Fitting a helical minibinder to an SsgA family regulator

The chemical problem at this site is to cover hydrophobic side chains on a set of beta strands while accommodating the polar groups around them: histidines, carboxylates and stretches of backbone. Burying carbon is usually favorable, but a polar group that loses its water needs a new partner. The target is an SsgA family sporulation/cell division regulator from Kitasatospora, and the binder is a helical miniprotein of 86 residues.

Target sequence: MTPEDPSGVPPQRSGAATCALRLELRAVILPGLSVPVAARLRYVRAEPYAVYLDTHVDMHAPITWVFARELLATGLHQWAGLGDVSVHPGTDGEADTVYICLGYEDEGVVLRAPAHEVRDFLRQTECLVPLGLEGEHLDLDALARRLLGPSSPDPGTPDPGTPGP

Starting binder sequence: MATIEEKKKVVELLQDFKENHPNLFDDPDSEENKEELKELVAKIAGILSGLSEEAKRYFKEFEDTNSVEALIATLVELVKDAKKSR

Folding the sequences together gives this model.
């Protein structure tokens, strides 16, 4: 989804080492008022601690969040938070519900997801990398390359442009 | 950024729409519900003194494509804009 390398050779599809789930979320606007959001959860074996959540996936520039897989796994059962992301199950009156809260309190978005779909996604990720065994699948060389993305220095720029007619 | 008064007006407008249009978000693709959603978006945008670039971009996409998803994305961004203080 987010290639930062314009080198012209597309990365090999990591489809053999990825899984994804398309799902409909609800963005909570007010208590009792939510709107549907087309979304997708993604997991890549090479980044075993993280999950990707894309929202508004049918638009030109979907919004992507990245957060710890363990937040999602723990959040199905009880409140879990790290930084500006938290996950928690619905209340007793909300069967099959998990909340994903992105951003701080009143400045963020609260997304509601069907718990069974999140659970199915996590089960698929565990087929790739079991929870607790992430360290055995982390590719440190690939991670270092992604963190050290090149930024070619340009030689001096030409003179500033002349005002147009 | 929304003032406290603008935030209050947006909340009151959303509560009013919830009460008067209880099925608006159950089937937003219908032409009737899409028109009501468009009106809601326009009213919120008229209350706020400043709109984020994201809200403007998604509304432009709605204008270009007539996509209900783009209209929904606009609404979500406007609500985020209203939640921000100042």
């Amino acid at each position: 989804m987010t290639p930062e390398d314009p080198s012209g050779v597309p990365p090999q599809r990591s489809g053999a080492a990825t899984c994804a789930l398309r799902l409909e979320l609800r963005a909570v606007i007010l208590p009792g008022l939510s709107v549907p959001v087309a979304a997708r959860l993604r997991y890549v074996r090479a980044e075993p601690y993280a999950v990707y959540l894309d929202t508004h996936v049918d638009m030109h520039a979907p919004i992507t969040w990245v957060f710890a897989r363990e937040l999602l796994a723990t959040g199905l059962h009880q409140w879990a938070g790290l930084g500006d992301v938290s996950v928690h199950p619905g209340t007793d009156g909300e069967a099959d519900t998990v909340y994903i809260c992105l951003g701080y309190e009143d400045e963020g978005v609260v997304l509601r997801a069907p718990a069974h779909e999140v659970r199915d996604f996590l089960r698929q990720t565990e087929c790739l990398v079991p929870l607790g065994l992430e360290g055995e699948h982390l590719d440190l060389d690939a991670l270092a390359r992604r963190l050290l993305g090149p930024s070619s220095p340009d030689p001096g720029t030409p003179d500033p442009g002349t005002p147009g007619p | 950024m929304a003032t406290i008064e603008e935030k209050k007006k947006v909340v009151e407008l959303l509560q009013d729409f919830k009460e008067n249009h209880p099925n608006l978000f159950d089937d937003p693709d219908s032409e009737e519900n899409k028109e009501e959603l468009k009106e809601l978006v326009a009213k919120i945008a008229g209350i706020l003194s400043g709109l984020s670039e994201e809200a403007k971009r998604y509304f432009k996409e709605f204008e270009d494509t007539n996509s209900v998803e783009a209209l929904i994305a606009t609404l979500v961004e406007l609500v985020k804009d209203a939640k921000k203080s100042r």

Every structure here is a computed model, and every binding outcome is a prediction drawn from it rather than a measurement.

In the starting model, Val11, Leu14 and Lys18 of binder helix 1 lie against target Ile29, Leu30 and Leu33, and Phe25 in the following loop covers target Leu33 and Val35. Helix 3 brings Tyr58 and Glu61 to the patch formed by target Met59, His60 and Ile63. Helix 4 runs across the site, from binder Glu69 at target His56 to binder Lys83 at target Asp106. Each mutant is made from the running best and compared with it, beginning with this design.

Mutant 1. Predicted affinity for the A73I variant goes down sharply. Binder Ala73, on helix 4, rests its methyl group against target His56 and Met59. With isoleucine there, the binder cannot be placed reliably on the target, so we have no new contacts to inspect. My reading is that the helix passes too close to this target loop to admit a larger, beta-branched side chain. The starting design remains the running best.

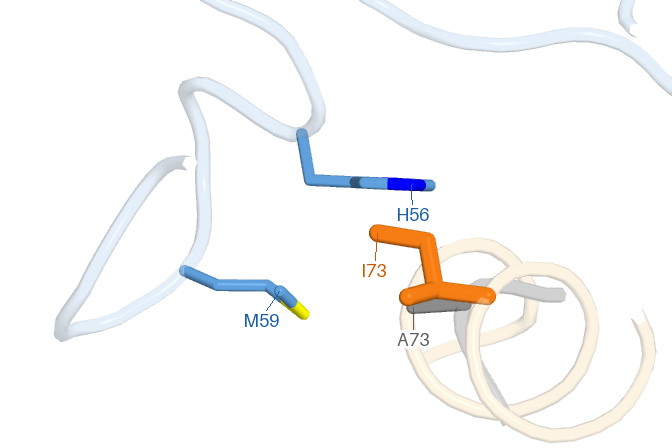
A73I is laid onto the earlier design's pose beside target His56 and Met59, with the old side chain gray, the new one orange and the target's residues blue. These views use one predicted model apiece and draw its polar contacts as dashes; a bond that most other predictions lack is treated as absent in the text.

Mutant 2. For the V11L+K83R variant, we'd expect binding to be much stronger than the running best's. On helix 1, binder Val11 sits against target Leu30, which the new leucine only grazes. On helix 4, Lys83 leans on target Asp106, whereas Arg83 lies along target Glu107 and hydrogen bonds to the backbone of target Val28, Ile29 and Gly108. A guanidinium group can donate in several directions at once, which suits a cluster of backbone carbonyls. Elsewhere, binder Tyr58 gains contact with target His56 and a hydrogen bond to the backbone of target Ala61, and binder Val76 meets target Ala27. The arginine offers the more obvious explanation, but the replacements arrive together and we cannot divide the credit. Both are carried forward.

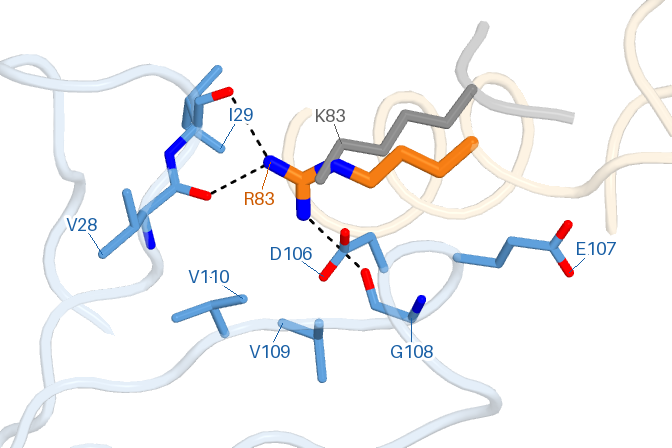
K83R is shown with target Val28, Ile29 and the stretch from Asp106 to Val110.

Mutant 3. In silico, the E69S variant's affinity is roughly on par with that of the running best. In the current model, binder Glu69 on helix 4 touches target Asp58 and Met59, bringing like charges close together. Serine removes that repulsion and hydrogen bonds to the aspartate, but gives up the packing of the longer side chain. The gain and loss may simply cancel. Glu69 stays.

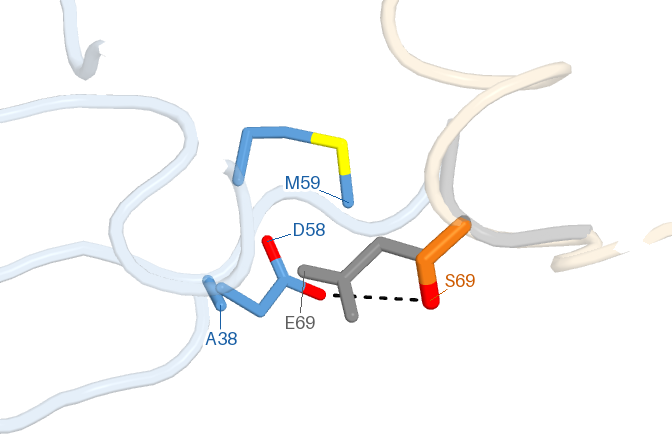
E69S is shown with target Ala38, Asp58 and Met59.

Mutant 4. E77D+S85T appears detrimental to predicted binding. Binder Glu77, on helix 4, hydrogen bonds to target His56 and lies against target Ile63, while the shorter aspartate holds no lasting contact. In the binder's tail, threonine keeps the hydrogen bond that Ser85 makes to target Glu107. The neighbors rearrange too: binder Tyr58 and Val76 lose target His56, and Tyr58 loses its bond to the target Ala61 backbone, while binder Glu69 picks up hydrogen bonds to target His56 and the Ala38 backbone. I suspect the aspartate, though this pair alone cannot establish that. Neither replacement is kept.

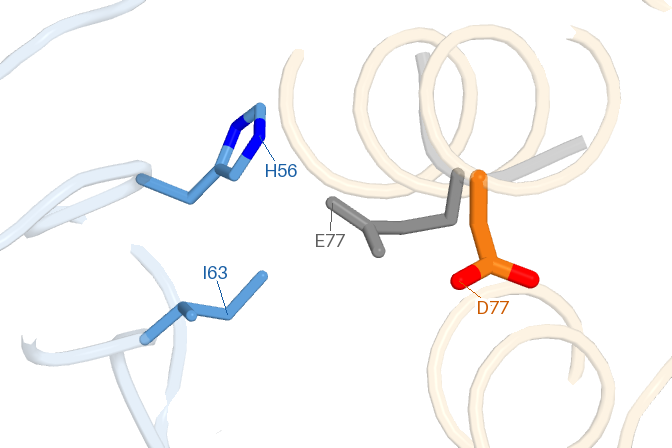
E77D is shown with target His56 and Ile63.

Mutant 5. With E54D, the modelled affinity of the binder for the target stays about where it was. Binder Glu54, on helix 3, touches target Ile63, and aspartate does the same. Both charge and contact survive the loss of a methylene, which is probably why so little changes. The running best keeps Glu54.

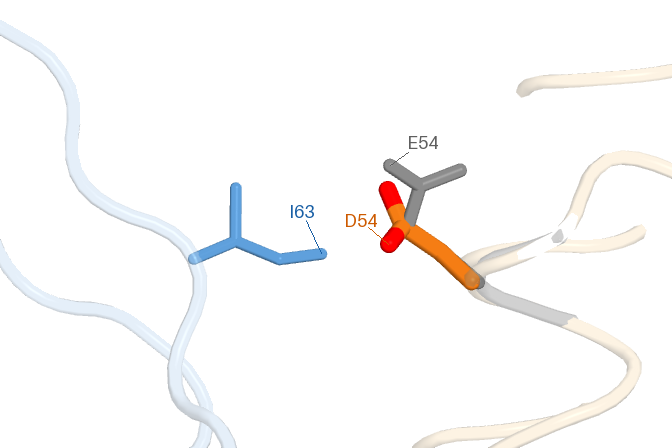
E54D is shown next to target Ile63.

Mutant 6. Predicted affinity for the V68A variant goes up. Position 68 is on binder helix 4, and neither valine nor alanine makes a persistent contact with the target, so the contacts do not explain the gain. Alanine favors a helix more than valine does, and an indirect effect through the binder's own structure is conceivable. Ala68 joins the running best.

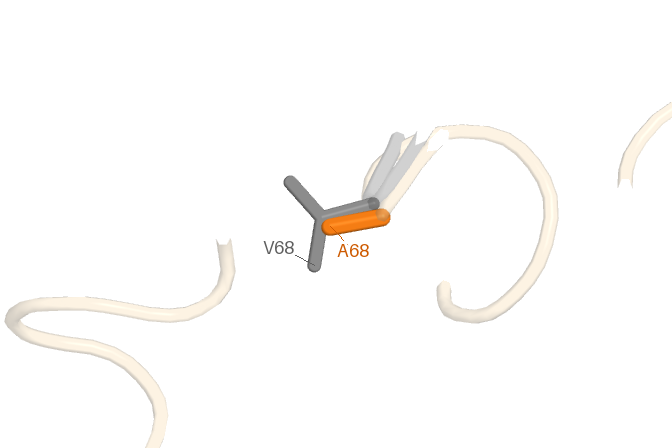
V68A is shown with no target residue near enough to be drawn.

Mutant 7. For the R57K variant, we'd expect binding to be far weaker than the running best's. Binder Arg57, on helix 3, rests against target Ala61, and lysine preserves both that contact and the positive charge. The losses are elsewhere: binder Gln15 parts from target Leu30, and binder Ala73 from target Met59. That could reflect a shift in how the whole binder sits, but nothing local accounts for so large a drop. Arg57 is retained.

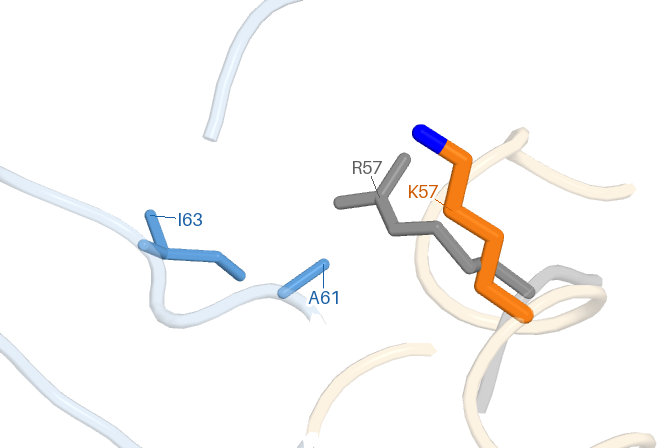
R57K is shown with target Ala61 and Ile63.

Mutant 8. In silico, the L14W variant's affinity declines steeply relative to the running best. Binder Leu14, on helix 1, nestles against target Ile29 and Leu30, aliphatic side chains on both sides. The tryptophan mutant yields no trustworthy arrangement of the complex. An indole is much larger and stiffer than a leucine side chain, and it presumably cannot fit between the helix and the target strand. Leu14 stays.

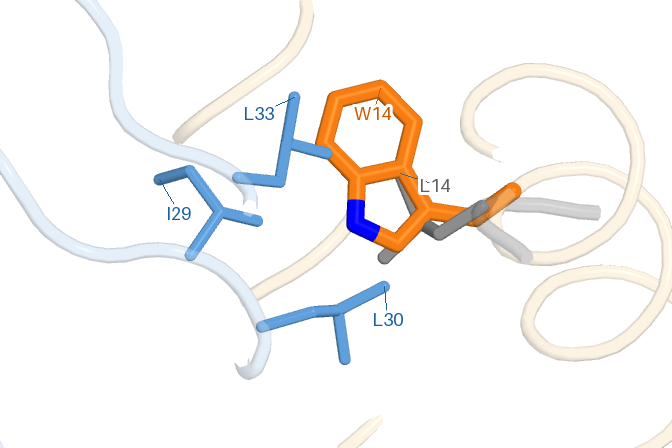
L14W is shown with target Ile29, Leu30 and Leu33.

Mutant 9. K80A appears beneficial to binding in the model. Binder Lys80, on helix 4, lies against target Val109, and alanine instead meets the adjacent Gly108. A methyl group may let the helix settle against this glycine, and it would avoid the cost of partly burying a charge near a hydrophobic side chain. The gain comes even though binder Ala73 loses contact with target Met59. Ala80 is carried forward.

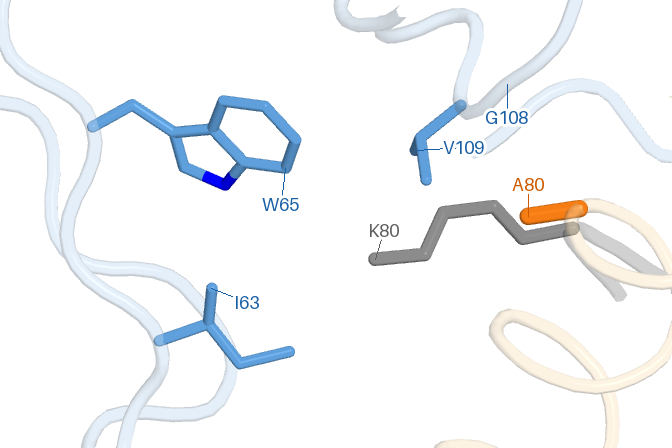
K80A is shown with target Ile63, Trp65, Gly108 and Val109.

Mutant 10. With E77D, the computed affinity of the binder for the target falls. As in mutant 4, binder Glu77 hydrogen bonds to target His56 and touches target Ile63, and aspartate loses both interactions. This time there is no accompanying replacement, so the shortening is enough to do harm by itself. Glutamate's extra methylene probably supplies the reach to the imidazole, along with some carbon to lay against the isoleucine. Glu77 is retained.

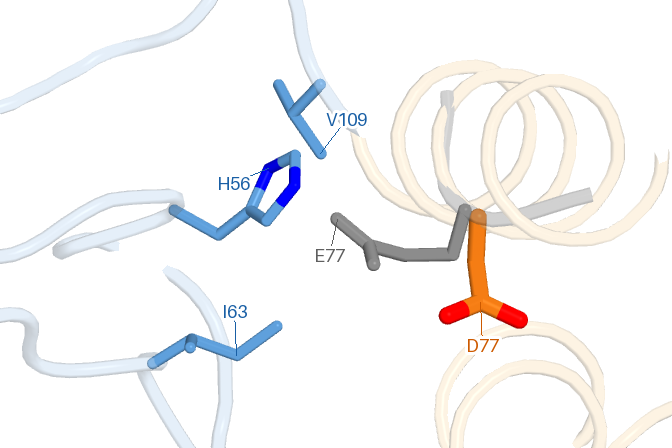
E77D is shown with target His56, Ile63 and Val109.

Mutant 11. Predicted affinity for the E54D variant stays essentially the same. The background now includes Ala68 and Ala80, yet either acid at binder position 54 still touches target Ile63. Compare position 77, where the same shortening breaks a hydrogen bond: a simple packing contact seems less demanding about length. The running best is unchanged.

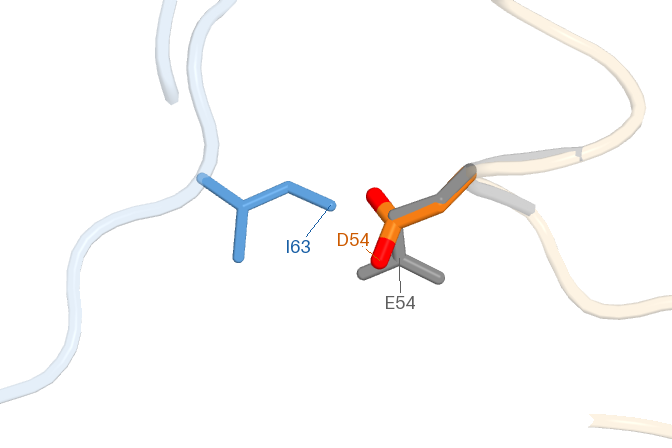
E54D is shown beside target Ile63.

Mutant 12. For the L14F variant, we'd expect binding to be much weaker than the running best's. Phenylalanine contacts target Ile29 and Leu30 just as binder Leu14 does, but binder Lys18, a turn along helix 1, loses its contact with target Leu30. Taken with the tryptophan result, this suggests that the position is sensitive to size and shape, and that a flat ring can touch the same residues while fitting them poorly. Leu14 is kept.

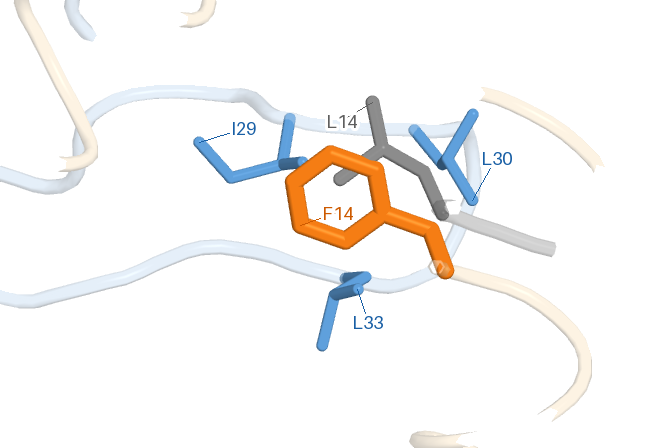
L14F is shown with target Ile29, Leu30 and Leu33.

Mutant 13. In silico, the R57A variant's affinity is about level with the running best's. In the current model binder Arg57 only brushes target Ala61, and alanine has no stable contact at all. The guanidinium therefore looks dispensable, which argues against blaming the lysine result on the loss of an essential arginine. The backgrounds differ by K80A, but the contacts leave the discrepancy unexplained. Arg57 stays.

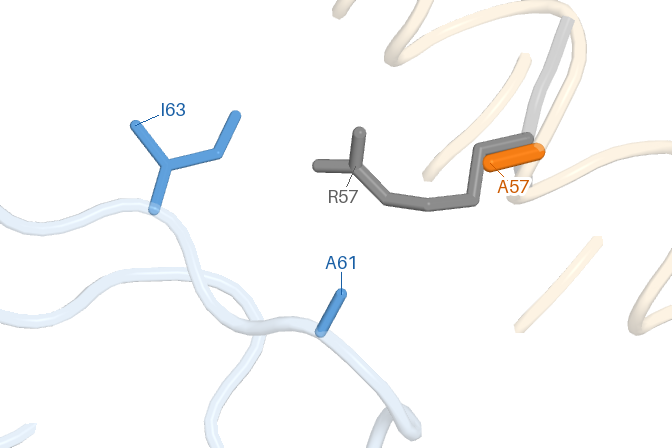
R57A is shown with target Ala61 and Ile63.

Mutant 14. L11M appears largely inconsequential for predicted binding. Binder Leu11, on helix 1, makes only glancing contact with target Leu30, and so does methionine. These hydrophobic side chains are of similar size, and so loose a contact probably cannot discriminate between them. The running best keeps Leu11.

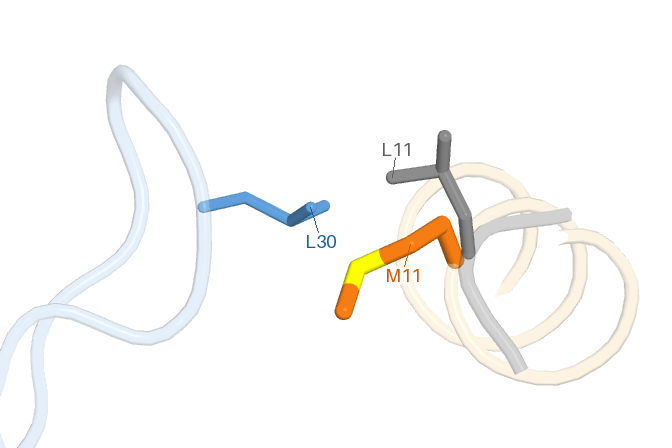
L11M is shown next to target Leu30.

Mutant 15. With E35A, the predicted affinity of the binder for the target hardly moves. Binder Glu35 is on helix 2, and neither it nor the alanine engages the target consistently. Removing the charge apparently neither costs nor gains anything at the interface, and the replacement is not kept.

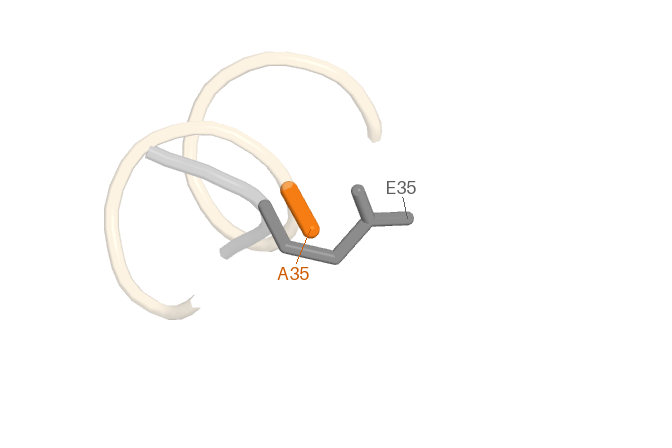
E35A is shown with no target residue close enough to be drawn.

The best design overall is the one from mutant 9, which carries V11L+V68A+K80A+K83R. It is predicted to bind far better than the starting design, and its interface is modelled with confidence.

Final binder sequence: MATIEEKKKVLELLQDFKENHPNLFDDPDSEENKEELKELVAKIAGILSGLSEEAKRYFKEFEDTNSAEALIATLVELVADARKSR

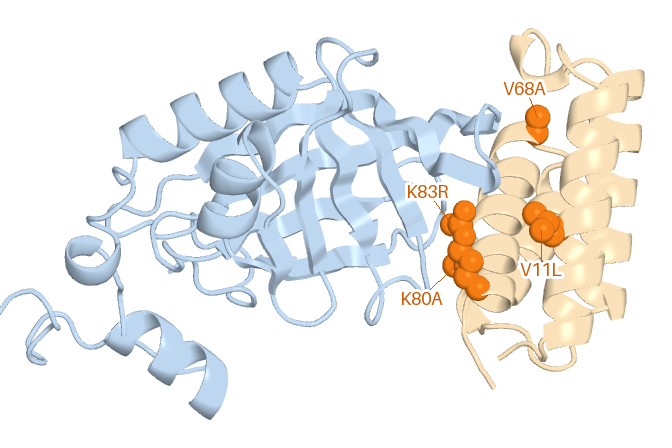
The whole final complex is shown with the target pale blue, the binder pale orange and the side chains that differ from the start as orange spheres.

The predictions favor a binder that covers the target's strands with closely fitting hydrophobic side chains. Binder Leu14 sits on target Ile29 and Leu30, and leucine is strongly preferred there to either aromatic tried, whereas the peripheral position 11 accepts leucine or methionine. Binder Phe25, Ile72, Val76 and Val79 extend the cover over target Ala27, Ile29, Leu33, Val35 and Val109, while binder Tyr58 and Glu61 hold the target loop around Met59 through packing and backbone hydrogen bonds. Those roles come from the model alone, since none of these latter positions is varied.

For the polar groups, the predictions favor side chains long enough to reach their partners: glutamate at binder position 77 for target His56, and probably arginine at 83 for the backbone of target Val28, Ile29 and Gly108, although its benefit is seen only together with V11L. Elsewhere on helix 4 they favor alanine, at 73 and 80 facing the target and at 68 for reasons the contacts do not reveal. Aspartate at 54, serine at 69 and alanine at 35 or 57 make little predicted difference. The things to avoid are a large aromatic ring at 14, isoleucine's bulk at 73, a shortened acid at 77 and, though the cause is unclear, lysine at 57.